Scientist: The target is the 4'-phosphopantetheinyl transferase from Variovorax: MSIAPVARPTSDLVWRVDLDAPPVDASCLSQAERDRAARFVFQRDRERFIAAHVTLRQILSSHTGVAASQLEFVQGEAGKPALVRPAGVQFNLSHSKSVALVAIGNGAAEIGVDIEVLRPMPDAEAMAASYFTEAEQRALAAVPASLRERAFLTCWTRKEACLKAIGLGLGVDTRTFEAGVDAHDREVLMPMDDGKVLVAVSSFDGGEGVVCAIARRLFTETGANRPTHESELYA

The starting design is a 71-residue minibinder: MKVISSDPDSGSPSARLFDDGTISLSPSFDRETVDALKSLGISEDVIRKLHDEDISFIDPDGDLVEARYSR

Predicted starting complex, target first:
């Protein structure tokens, strides 16, 4: 299995993982993860899932000092996995084709990470009409044609990272917030339930052939609501 | 937008259904994702093609059975 750290100027830690590296010893996986692996219809996906989760456990084990087989996860209501043993470690996993990212946050703030393998996107304009704000669509159209596939995936990965940083914000329409089609760092005000949440998003160099973004939840901004103490206890 | 299948290893949806009928996919297909796509009328042959060709989106216009090639 091939794991490479990704340089970030911030205190977040990111690793790039080759999911098609030599076969992975799955002995650290929980029974639930083994059962999950068995639910994949295609062998390629099953093998990549096993590689991703063994690697995730190894990275978190090294970071926390807890044996890989003893790490305990739960899923939040929106499906984002969280560590409960040990508590207080923010992490996120993303994969695209044969590549994954594992990110570990510096502190209690929720994070999201997203990776997409660069690929031809012949329908990028039509897809942007379905998923991006009108301002993002105009910005995408202004990018030179040879760079539009990367610009599309830049915006897409930034939106995905933002959604994951807020726990996948069920029902959040990607056309209601702007993440940008360029790699400039942004603070994004995202709609959520009966309020808004501020999320910092950055694009970063995850190596050849990929587009990467990471996001960090900053705080909830509403006229009536504040981040609750209980929701932050599990982050 | 509505999440129609989830990926428990990343906290990302594996499949999303948008109000206009567009479906966005992660190319990893567990049984739940396959079942969700079938419940929307997408045939097993199309699902295999989506997986084998790494197609990430399905066109909203009555063509939920056909997806655009993204290579």
């Amino acid at each position: 299995m091939s794991i490479a750290p990704v340089a970030r100027p911030t205190s977040d830690l990111v690793w790039r993982v080759d999911l098609d590296a030599p076969p992975v010893d799955a002995s650290c996986l929980s029974q639930a993860e083994r059962d999950r692996a068995a639910r994949f219809v295609f062998q390629r996906d099953r093998e990549r899932f096993i590689a991703a989760h063994v690697t995730l456990r190894q990275i978190l084990s090294s970071h926390t000092g807890v044996a890989a087989s003893q790490l305990e996860f739960v899923q939040g209501e929106a499906g984002k996995p969280a560590l409960v043993r040990p508590a207080g470690v923010q992490f996120n996993l993303s994969h695209s084709k044969s590549v994954a990212l594992v990110a570990i946050g510096n502190g209690a703030a929720e994070i999201g990470v997203d990776i997409e393998v660069l690929r031809p996107m012949p329908d990028a304009e039509a897809m942007a009409a379905s998923y991006f704000t009108e301002a993002e669509q105009r910005a995408l159209a202004a990018v030179p044609a040879s760079l539009r596939e990367r610009a599309f995936l830049t915006c897409w990965t930034r939106k995905e990272a933002c959604l994951k940083a807020i726990g996948l914000g069920l029902g959040v329409d990607t056309r209601t917030f702007e993440a940008g089609v360029d790699a400039h760092d942004r603070e994004v005000l995202m709609p959520m339930d009966d309020g808004k949440v501020l999320v910092a998003v950055s694009s970063f160099d995850g190596g050849e052939g990929v587009v990467c973004a990471i996001a960090r939840r900053l705080f909830t901004e509403t006229g009536a609501n504040r981040p609750t103490h209980e929701s932050e206890l599990y982050a | 937008m509505k999440v129609i299948s989830s990926d428990p290893d990343s906290g990302s949806p594996s499949a999303r259904l948008f109000d206009d009928g567009t479906i966005s996919l992660s190319p990893s297909f567990d049984r739940e994702t396959v079942d969700a796509l079938k419940s929307l009328g997408i045939s097993e042959d199309v699902i295999r093609k989506l997986h084998d060709e790494d197609i990430s989106f399905i066109d909203p216009d009555g063509d939920l059975v056909e997806a655009r090639y993204s290579r």

What does the site look like?

Colleague: Binder F29 and R31 form backbone hydrogen bonds with target V41 and R39, while the binder's helices cover target V41 and F42. Binder loop residues P8 and D30 meet target R36, and F57 lies against target M121 and M127. Every structure and binding verdict here comes from computation, not experiment.

Scientist: What does D20→N do in the binder?

Colleague: The modelled interface improves, and this design becomes the baseline. The loop aspartate only grazes target S130, whereas asparagine rests on target A126. Binder D19 and T22 gain hydrogen bonds to target S130 and D123, respectively, though some contacts elsewhere disappear. Removing a negative charge may let the loop settle near the acidic D123.

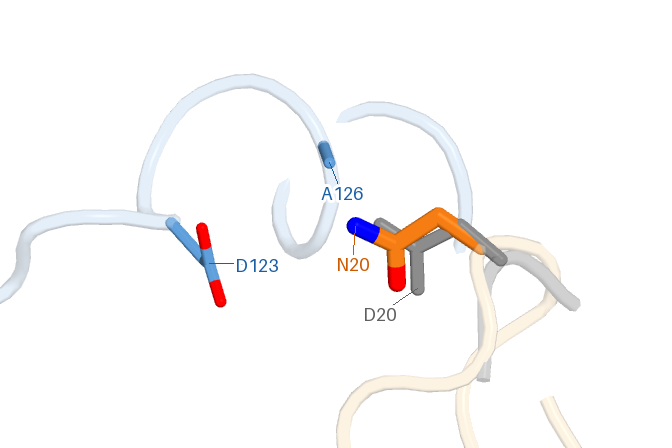
D20→N, with the old side chain in gray, the new one in orange, and target D123 and A126 in blue. The close-ups each come from a single predicted structure, whose polar contacts are dashed; the discussion ignores those that don't recur across predictions.

Scientist: And V65→L?

Colleague: Predicted binding is essentially unchanged, so valine stays. Either loop side chain touches target P122, and the extra carbon finds no new partner.

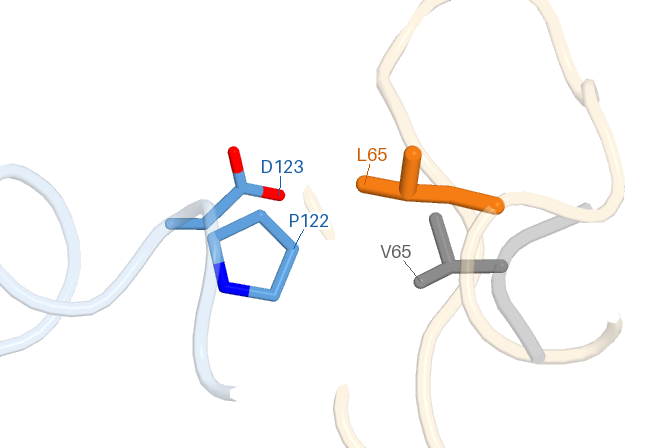
V65→L beside target P122 and D123.

Scientist: How does D9→I fare?

Colleague: Predicted binding is weaker. In the baseline, this loop aspartate contacts target F49 and forms a salt bridge with target R36. Isoleucine keeps F49 and reaches target H95 and H53, but gives up R36, and binder D7 loses its bridge to that arginine too. Added hydrophobic contact apparently cannot replace the charge pairing, so D9 remains.

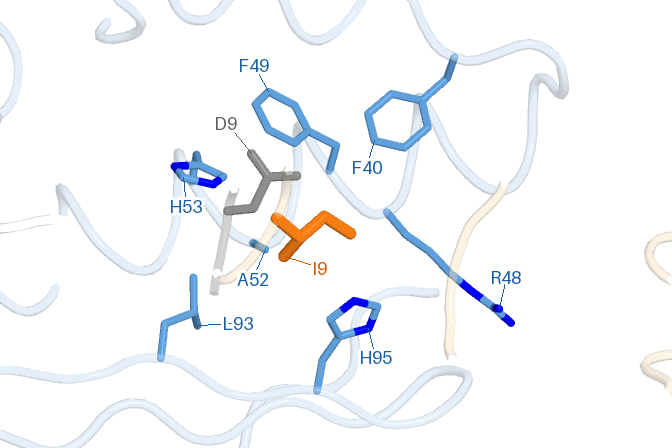
D9→I among target residues including F49, H53 and H95.

Scientist: What about D30→W?

Colleague: That design is far less likely to bind, by the model, and is dropped. The loop aspartate lies against target R36 and F40, forming a salt bridge with the arginine. With tryptophan there is no reliable placement of the binder, so lost charge and excess bulk are only possible explanations.

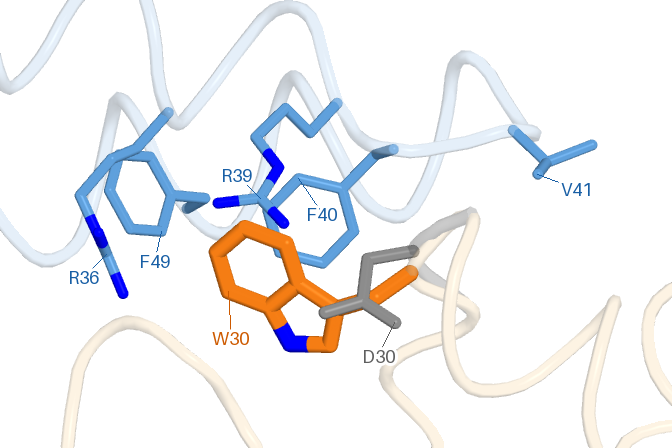
D30→W with target R36, R39, F40, V41 and F49.

Scientist: What happens with P8→Y?

Colleague: The modelled interface deteriorates, and proline stays. Proline touches target R36, with a backbone hydrogen bond to target Q75. Tyrosine touches both and adds target F49, but the hydrogen bond goes, as does binder D9's salt bridge to R36. Proline may hold the loop in a shape that supports those bonds.

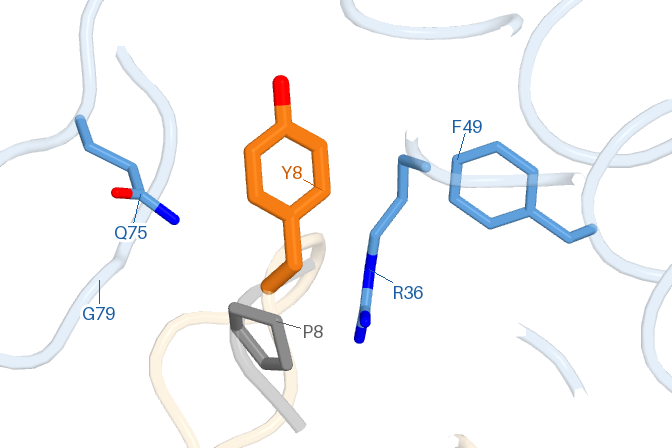
P8→Y near target R36, F49, Q75 and G79.

Scientist: And D54→E?

Colleague: Predicted binding is stronger, giving a new baseline. Both loop residues contact target K97 and make a backbone hydrogen bond with it. Aspartate forms a salt bridge with target R44, whereas glutamate lies along R44 and pairs with target R48. The extra methylene plausibly provides the reach. Binder E66 also gains a salt bridge to target R119.

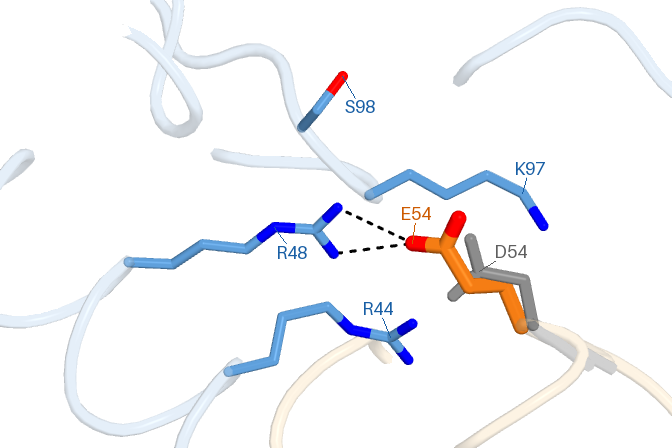
D54→E with target R44, R48, K97 and S98.

Scientist: What does R68→E do?

Colleague: Predicted binding is improved, and the substitution is carried forward. In the baseline, this loop arginine only brushes target P122. Glutamate has no lasting target contact, and binder P27 and S28 lose some packing, so the contacts do not explain the gain.

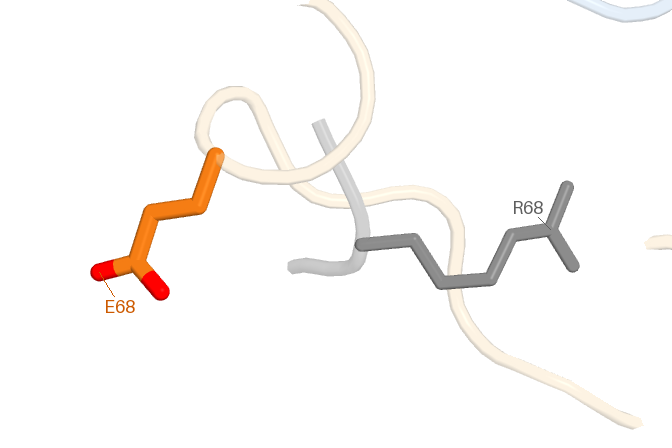
R68→E, with no target residue close enough to be drawn.

Scientist: How about P13→A together with R31→K?

Colleague: The modelled interface is about as good as before, and neither is adopted. Strand position 13 hardly meets the target with either residue. In the first helix, lysine keeps arginine's hydrogen bond to target R39, which makes sense for a bond between backbones. Binder D7 loses its salt bridge to target R36 without an evident net cost.

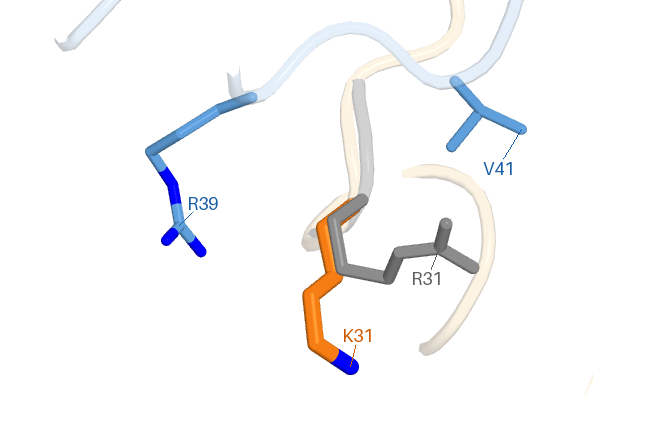
R31→K beside target R39 and V41.

Scientist: And R31→W with E54→V?

Colleague: Predicted binding is greatly reduced, so the baseline stands. Tryptophan touches target F40, but the backbone bond to target R39 is gone. Valine loses glutamate's contacts with target R44, R48 and K97, and the whole binder shifts. Either substitution, or both, could be responsible.

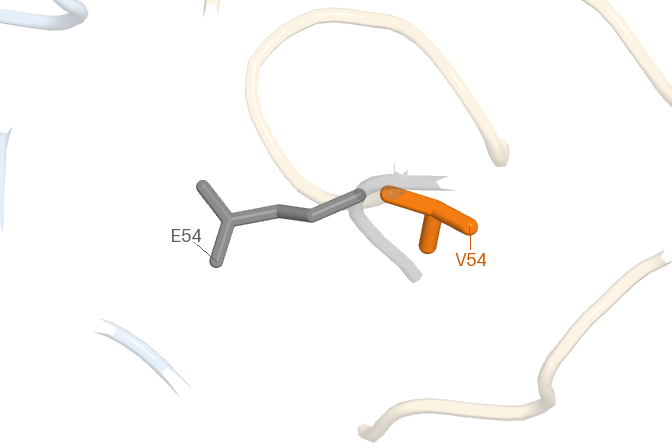
E54→V, with no target residue near enough to appear.

Scientist: What comes of G11→H with N20→I?

Colleague: By the model, this design is much less likely to bind, and it is set aside. Glycine, in the second strand, lightly touches target K80, P81 and G169, while N20 rests on target A126. The altered binder cannot be placed with confidence. Histidine might crowd the site, but its effect cannot be separated from isoleucine's.

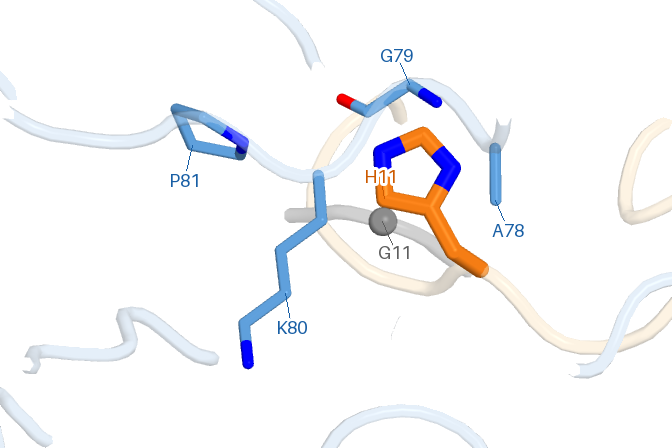
G11→H with target A78, G79, K80 and P81.

Scientist: What about T22→I?

Colleague: The modelled interface deteriorates sharply, so threonine is retained. From the third strand, it touches target M127 and hydrogen-bonds to target D123. Isoleucine contacts both but has no hydroxyl for that bond. Binder D19 and S56 also lose hydrogen bonds, and binder D59 comes near the like-charged D123. That target carboxylate seems to need a polar partner.

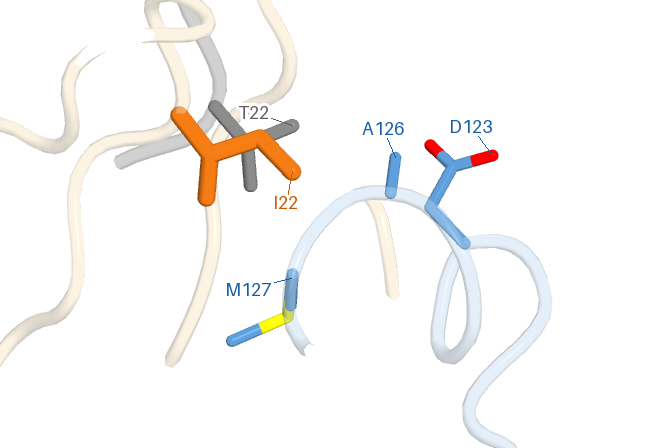
T22→I beside target D123, A126 and M127.

Scientist: And G11→P?

Colleague: Predicted binding is much weaker, and glycine stays. Proline replaces its glancing contacts with packing against target G79 and K80, while binder P8 loses target R36 and binder D9 loses its packing on target F49. Together with the histidine design, this suggests a need for glycine's small size or backbone freedom.

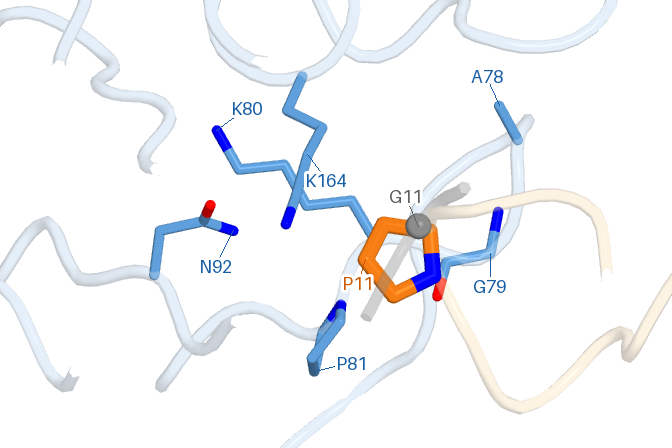
G11→P among target residues including G79, K80 and P81.

Scientist: How does V34→R turn out?

Colleague: Predicted binding is sharply reduced, so valine remains. Both residues contact target V41 from the first helix, and some packing is even gained elsewhere, which leaves the result unexplained by the contacts. A long, charged side chain may simply suit this hydrophobic spot poorly.

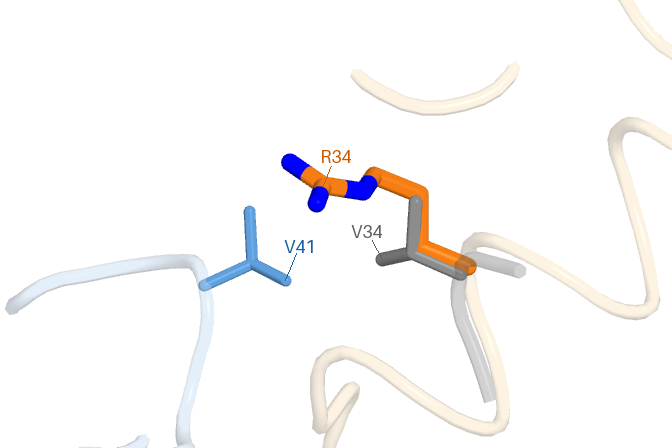
V34→R next to target V41.

Scientist: What does D30→T do?

Colleague: The modelled interface deteriorates greatly, and aspartate is kept. Threonine preserves the contact with target F40 but loses both the packing and the salt bridge with target R36. Since small threonine and bulky tryptophan both fare badly, the missing negative charge is the likelier common cause.

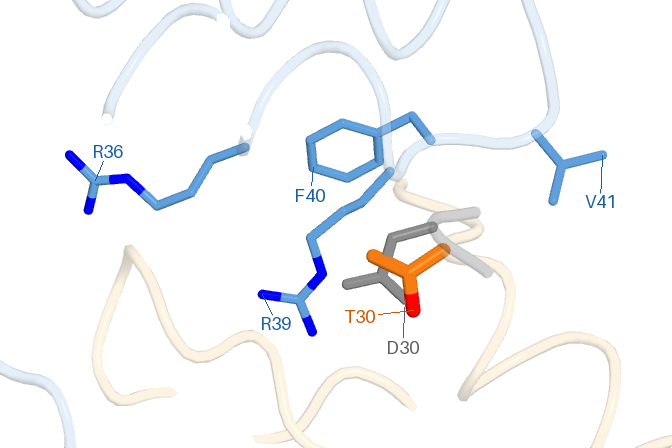
D30→T with target R36, R39, F40 and V41.

Scientist: And S10→T with S56→N?

Colleague: Predicted binding is stronger, and both loop substitutions join the baseline. Where S10 only skims the target, threonine sits against target L93 and H95, with a backbone hydrogen bond to target K164. N56 keeps serine's packing on target R119 but hydrogen-bonds to target K97 instead of R119. Binder D30 and R31 also gain packing against target R39. Neither substitution can be credited alone.

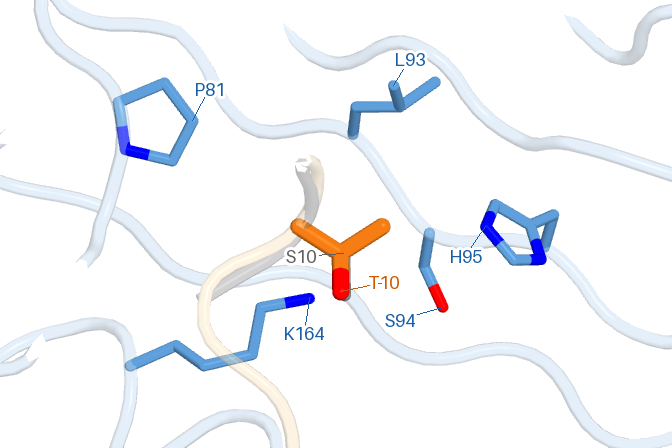
S10→T with target P81, L93, S94, H95 and K164.

Scientist: Which design is best overall?

Colleague: The one combining S10→T, D20→N, D54→E, S56→N and R68→E. Its predicted binding is far stronger than the starting design's, and its interface is modelled with confidence. Its sequence is: MKVISSDPDTGSPSARLFDNGTISLSPSFDRETVDALKSLGISEDVIRKLHDEEINFIDPDGDLVEAEYSR

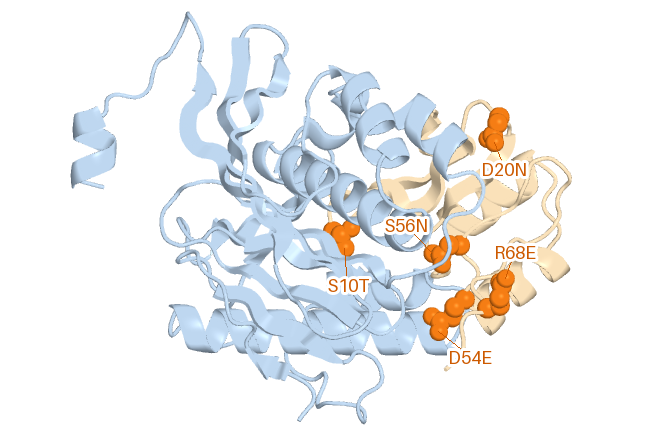
The final complex, with the target in pale blue, the binder in pale orange, and side chains that differ from the start as orange spheres.

Scientist: So what does this target want from a binder?

Colleague: The predictions favor acidic side chains facing its arginines: binder D9 and D30 at target R36, and the longer E54 reaching target R48. Near target D123 and A126, they favor neutral polar residues, as in binder T22 and N20. Binder T10 and N56 are supported as a pair, and E68 is favored for no clear structural reason.

Hydrophobic contacts complete the interface, with binder V34 on target V41, binder F29 on target F42, and binder F18 and F57 around target M127, although those phenylalanines are never varied. The predictions also favor keeping binder P8 and G11, probably for backbone shape and fit. They argue against removing the acids at target R36, losing the hydroxyl at binder position 22, or putting arginine against target V41. Extra packing does not appear to repay the loss of a well-placed polar bond.